# Designing an antibody Fv against a thioredoxin-family protein

The target is a protein from Alcaligenaceae annotated as "thiol-disulfide isomerase and thioredoxins".

Target sequence: MPVYTPVSAPAATLAAADAPPSLVVCYCAEWCGTCREYLPPFEALSARHPEYRFAWVDIEEHPELLGDEDVENFPTVLVVREGTPLFYGTLLPHIGHLERLLQAGTPMQSGQPLPDIDALVRSLPAPQDLAGA

Starting Fv, numbered sequentially along each chain: VH: EVQLVESGGVVVQPGGSLRLSCAASGFTVNSPFKSWVRQAPGKGLEWVSLITPDSSFKYYADSVKGRFTISRDNSKNSLYLQMSSLRAEDTALYYCASDYYFEEEQLFGYERVWGKGTTVTVSS VL: DIQMTQSPSSLSASVGDRVTITCQASQVIYFFLNWYQQKPGKAPKLLIYDADILETGVPSRFSGSGSGTDFTFTISSLQPEDIATYYCQQLSSRSLTFGPGTKVDIK

The two are predicted to dock like this:
């Protein structure tokens, strides 16, 4: 349940999903103090929700992973459950709001452009699902 | 036991300027977002402005945008509202509001802690 | 800014009655809505947050429901101390808009 960061060279098997992706993505910038303070509760949330893959995208390091619209306010979060987008937008940095969004099953109704989910999935390292333990 | 105490409300002429202050006591180093909310006599609550803990983002109601500036000084645990180009419709009781400190899970909270307010009257 | 409406603007009811207040947002706000009580001469008090979660120390006769654009606040059995004005507040955007309020009186 780690928080993933994008890599420039895709790991092997990253796009070999048998099921539609479930993602929680936070778009932030290193210079933003609110982002730095949001990361620890975001990481704690990832530990509580192993049904999702959590990712942290620095928008200056990975501008290619944004949608057609610039991210102008932080944190900006994308939630996808089993291939269905549930939320995309700026949140108050109140982690309880994000946690409740993860539990909702209602698809988002906005026609708002989304980031390229397939490109994001291809940029995330594959989980180590065969590690002995 | 966070307490909020507003000050600086006076009678001022239209077009004038005024700075409101809000002092927090019982504070911690990591305070949540803070806001200003006003209530005109006999009217409902109107949200005015919000500032993030590190002042990275400041937000304003459309009715005050360009005339009011929110700021905070975390070393003094204080919140400010600089008002300019005041109008009669700015006459109100001004509250500052905040939440309790919560470790690590909440940078923002709800308006759980309110002061008693400070009255601004804009009158000729 | 997101516009909020409330219905009714005022009501009178007897002690023990069920009271229902509605709130509507001009756009989808998911569950990002709080309810406040304000008694005359007092600062507002948070009663319900995130549409349906009861604040600690608030009596269980108060409840909230709804999501999206339509929200309901209920007092299951009105008490004399519930005379107040009740406000919804959206927290979906960076503006934290209040509804216009509903005044509740005992007849």

Every structure here, and every gain, loss or tie in binding, is computed rather than measured.

## The VL loops and CDR-H2

Q: Is binding enhanced by tyrosine in place of VL Phe31 together with histidine in place of VL Arg94?

A: No, predicted binding is greatly diminished, and the starting design remains the running best. VL Phe31 lies against target His97, Arg100 and Leu101, while VL Arg94 only grazes target Asn73. The variant cannot be placed reliably on the target, so neither mutation can be singled out.

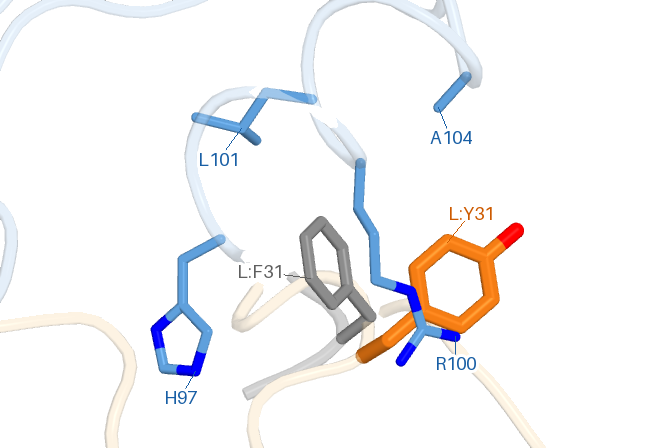
Tyrosine (orange) in place of VL Phe31 (gray), with target His97, Arg100, Leu101 and Ala104 (blue). Only one of the repeated predictions is pictured each time, with dashes for its possible hydrogen bonds; the text follows the consensus of the predictions, so the two can differ.

Q: Is valine in place of VH Phe57, with asparagine in place of VL Arg94, likely to harm binding?

A: No, the pair is predicted to be neutral, and it is not kept. Phenylalanine rests on target Cys32 and Phe74, whereas the smaller valine meets Thr34. VL position 94 still only brushes target Asn73. VH Asp54 loses its hydrogen bonds to target Thr34, which new packing on Gly33 and Leu92 may offset.

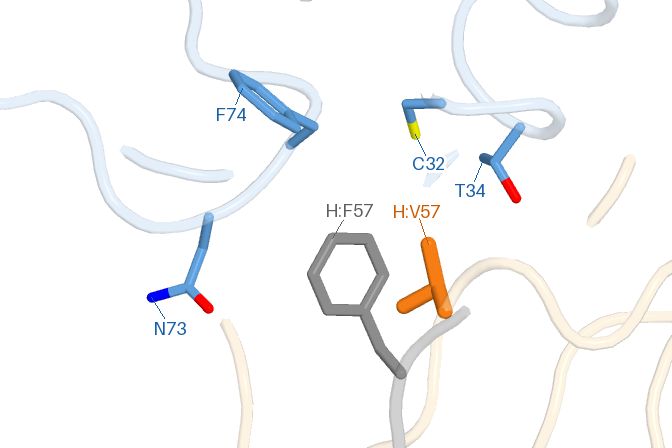
Valine in place of VH Phe57, with target Cys32, Thr34, Asn73 and Phe74.

Q: Claim: a variant with aspartate in place of VH Thr52 binds about as well as the running best. True or false?

A: False; it is predicted to bind better and becomes the running best. Both side chains make only glancing contact with target Thr34, so the benefit may be indirect. VH Tyr59 gains packing and a hydrogen bond with target Asn73, and VL Leu91 meets target Leu92, although VH Asp54 loses its bonds to Thr34.

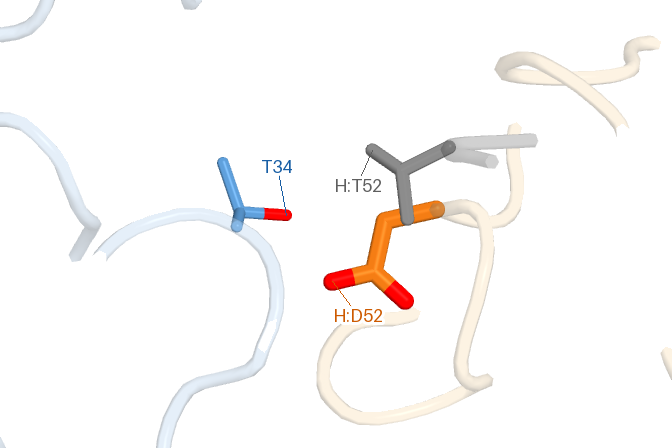
Aspartate in place of VH Thr52, with target Thr34.

Q: What is the impact on binding of leucine in place of VH Asp54 plus asparagine in place of VH Tyr101?

A: Computed binding strength decreases sharply, and both are discarded. Aspartate hydrogen-bonds to the backbone of target Gly33; leucine touches Gly33 and Glu37 but cannot supply that bond. VH Tyr59 also stops packing against target Asn73. VH position 101 has no stable contact before or after, yet either mutation could be responsible.

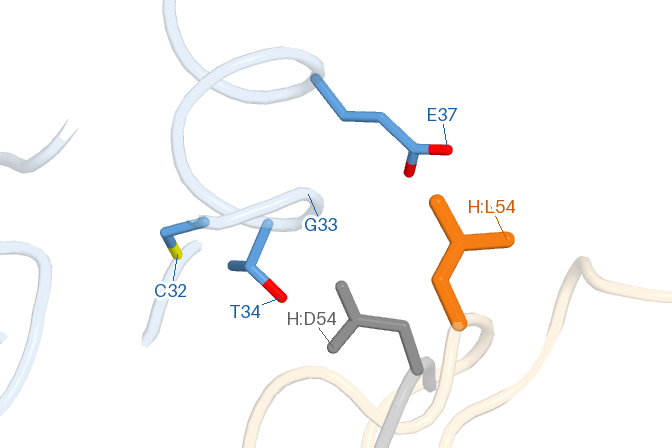
Leucine in place of VH Asp54, with target Cys32, Gly33, Thr34 and Glu37.

## CDR-H3 and the neighbouring VH loops

Q: Does binding rise with glutamine in place of VH Phe57 and tyrosine in place of VH Phe108?

A: Yes, modelled binding rises, and both are carried forward. In the running best, VH Phe57 leans on target Trp31 and Phe74. Glutamine lies against Cys32 and Phe74, and its amide hydrogen-bonds to the Phe74 backbone, which a phenyl ring cannot do. VH Tyr108 keeps its predecessor's contact with target Pro93, adds a backbone-to-backbone hydrogen bond there and reaches Leu92. Either mutation may account for the gain.

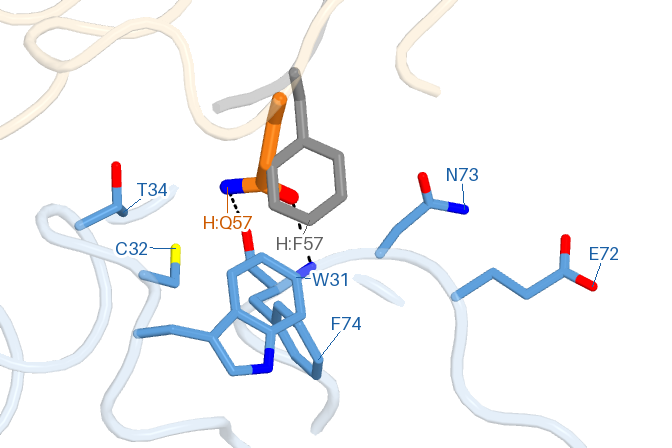
Glutamine in place of VH Phe57, with target residues including Trp31, Cys32 and Phe74.

Q: Is binding enhanced by methionine in place of VH Lys34 with glycine in place of VH Gln106?

A: Yes, it is predicted to be enhanced, and both join the running best. VH position 34 stays out of steady contact, and glycine gives up glutamine's contact with target His94. Meanwhile, VH Tyr101 settles onto target Leu92 and His94 and VH Asp54 onto Gly33, though VH Tyr110 loses its hydrogen bond to His97. The loops may be reseating, through either mutation or both.

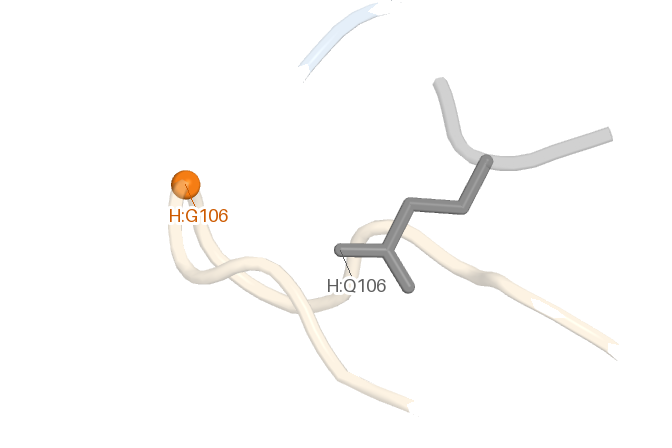
Glycine in place of VH Gln106, with the old binder overlaid on the new pose and no target residue near enough to draw.

## The VL side of the interface

Q: Is glutamine in place of VL Glu55 likely to be harmful?

A: No, it is expected to be neutral, and it is not adopted. Neither residue holds a contact with the target, which may be why removing the charge matters little.

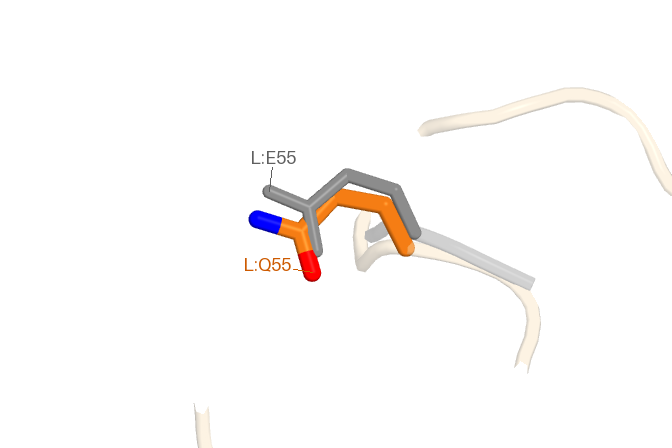
Glutamine in place of VL Glu55, with no target residue near enough to draw.

Q: Claim: glutamine in place of VL Phe31 leaves binding about equal to the running best. True or false?

A: False; the variant is predicted to bind far worse, so phenylalanine stays. Its ring covers His97, Arg100 and Leu101 on a target helix, whereas glutamine only skims Arg100 and Ala104. A flexible polar side chain seems a poor substitute for that broad nonpolar face. VH contacts with target Trp31, Cys32 and Leu92 are lost too.

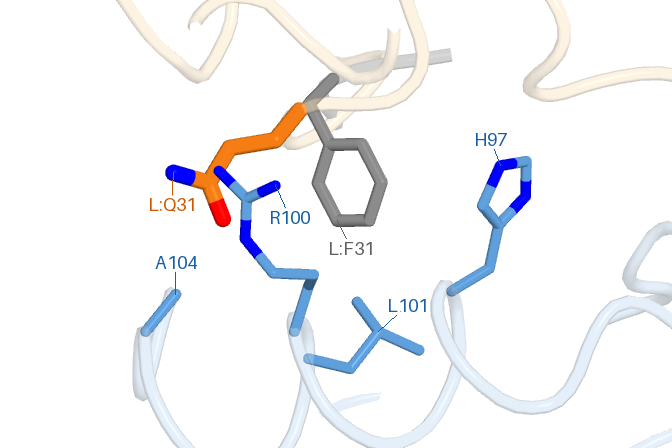
Glutamine in place of VL Phe31, with target His97, Arg100, Leu101 and Ala104.

## Around the target's Leu92 loop and adjoining helix

Q: How does aspartate in place of VH Tyr101, with isoleucine in place of VL Leu91, affect binding strength?

A: Predicted strength decreases greatly, and the running best stands. Tyrosine spans target Leu92, His94 and His97, while aspartate finds no lasting contact. VH Tyr108 also loses its hold on target Arg48 and Ile95. Isoleucine preserves leucine's contact with target Leu92, so the lost ring is the likelier cause, though this step alone cannot show that.

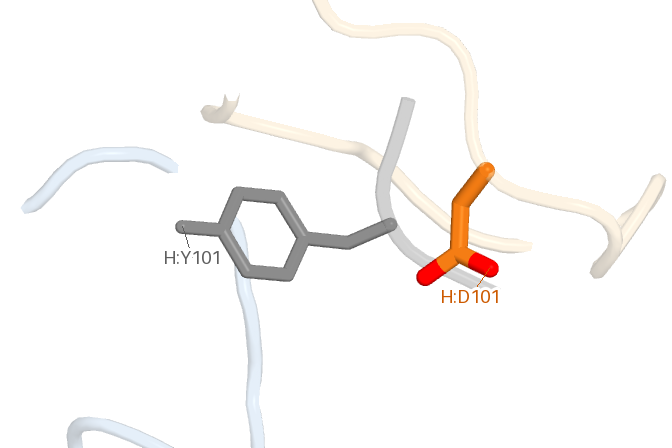
Aspartate in place of VH Tyr101, with the old binder overlaid on the new pose and no target residue near enough to draw.

Q: Does binding rise with leucine in place of VH Phe33?

A: No, computed binding stays flat, and phenylalanine is retained. Both residues sit against target Pro93, suggesting that a smaller hydrophobic side chain suffices there.

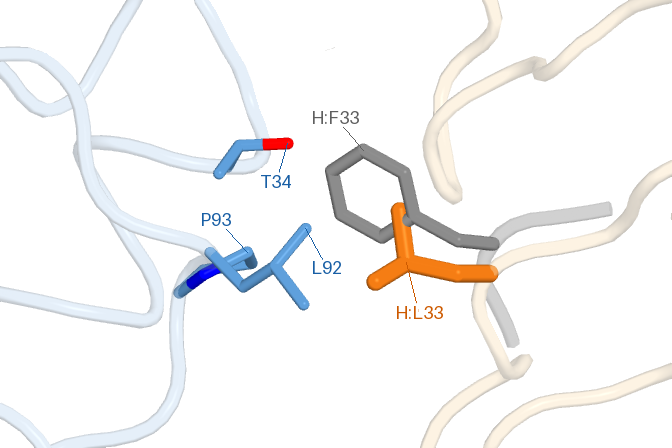
Leucine in place of VH Phe33, with target Thr34, Leu92 and Pro93.

Q: Is binding enhanced by aspartate in place of VL Phe31?

A: No, modelled binding is severely diminished, and the mutation is dropped. Aspartate forms a salt bridge with target Arg100 but forfeits the ring's packing on His97, Arg100 and Leu101. As with glutamine, a polar group apparently cannot make up for uncovering this patch, even with a complementary charge.

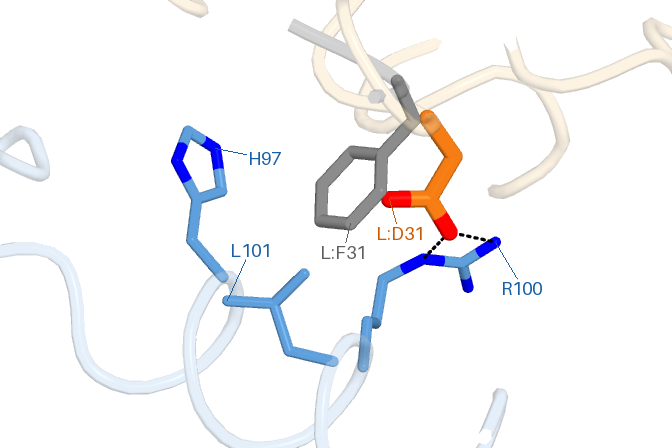
Aspartate in place of VL Phe31, with target His97, Arg100 and Leu101.

Q: Is isoleucine in place of VH Phe33, with aspartate in place of VH Tyr101, likely to harm binding?

A: Yes, the pair is predicted to be harmful and is set aside. Isoleucine maintains the contact with target Pro93. Aspartate this time touches and hydrogen-bonds to target His94, as does VH Asp99, but it lacks tyrosine's reach to Leu92 and His97. The new bonds may compensate only in part.

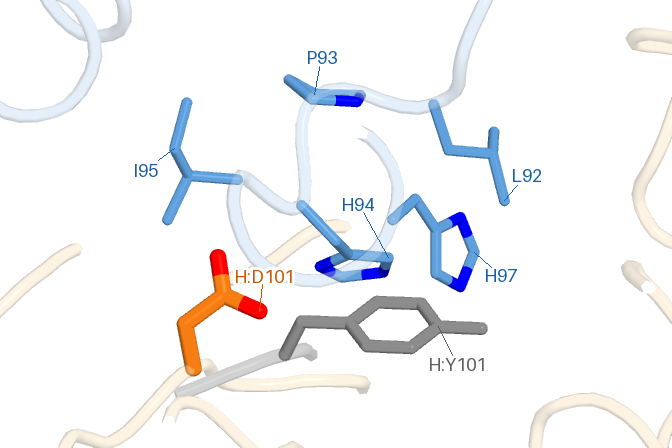
Aspartate in place of VH Tyr101, with target Leu92, Pro93, His94, Ile95 and His97.

Q: Claim: with only isoleucine in place of VL Leu91, the variant and the running best bind about equally. True or false?

A: True, predicted binding is about equal, and leucine stays. Its packing against target Leu92 gives way to light contact with Leu92 and His97. Because this mutation is neutral alone, the large loss in the earlier paired step probably comes mainly from aspartate at VH position 101.

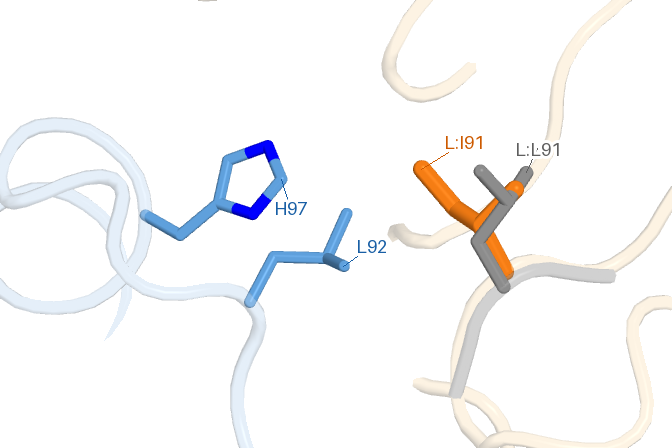
Isoleucine in place of VL Leu91, with target Leu92 and His97.

Q: What is the impact of lysine in place of VH Leu107?

A: Computed binding strength is essentially unaffected, and the mutation is not kept. Although this leucine contacts target Glu37, Tyr38 and Pro93 in the starting design, it has no stable contact in the running best, and lysine makes none either.

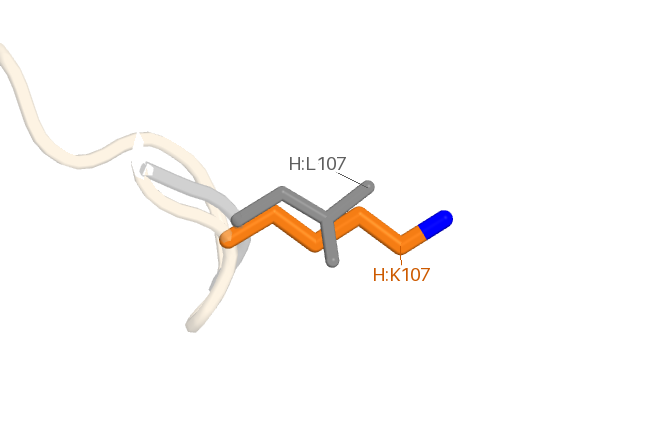
Lysine in place of VH Leu107, with no target residue near enough to draw.

## The whole interface

The overall best design carries Met34, Asp52, Gln57, Gly106 and Tyr108, all in VH, and is predicted to bind far better than the start.

Final Fv: VH: EVQLVESGGVVVQPGGSLRLSCAASGFTVNSPFMSWVRQAPGKGLEWVSLIDPDSSQKYYADSVKGRFTISRDNSKNSLYLQMSSLRAEDTALYYCASDYYFEEEGLYGYERVWGKGTTVTVSS VL: DIQMTQSPSSLSASVGDRVTITCQASQVIYFFLNWYQQKPGKAPKLLIYDADILETGVPSRFSGSGSGTDFTFTISSLQPEDIATYYCQQLSSRSLTFGPGTKVDIK

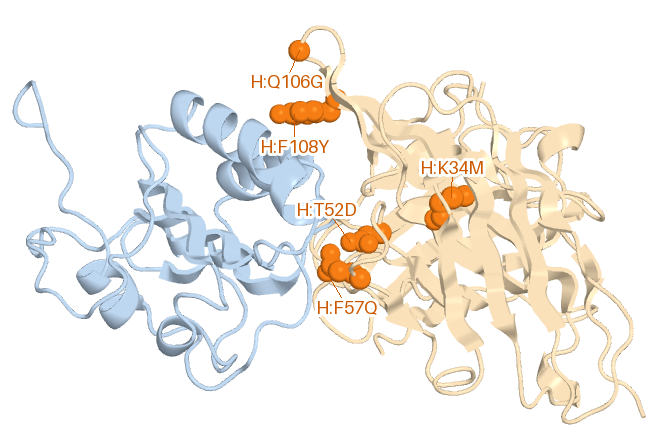
The final complex, with the target pale blue, the binder pale orange and side chains that differ from the start as orange spheres.

The predictions favor aromatic cover for the target's Leu92 loop and adjoining helix. The clearest case is VL Phe31 on His97, Arg100 and Leu101, followed by VH Tyr101 on Leu92, His94 and His97. In the final model, VH Tyr108 lies along target His94 to Gly96 and hydrogen-bonds to Arg48 and Glu99. VL Tyr30 and Phe32 add packing, and VL Asp50 and Asp52 engage target His97 and Arg100 respectively, though no step tests these residues.

Around target Gly33, Thr34, Asn73 and Phe74, the predictions favor hydrogen-bonding partners: VH Asp52, Asp54, Gln57 and Tyr59. They tolerate conservative hydrophobic swaps at VH 33 and VL 91, and charge changes at the noncontacting VL 55 and VH 107. They disfavor trading the rings at VL 31 or VH 101 for smaller polar or acidic side chains and, less certainly, making VH 54 hydrophobic.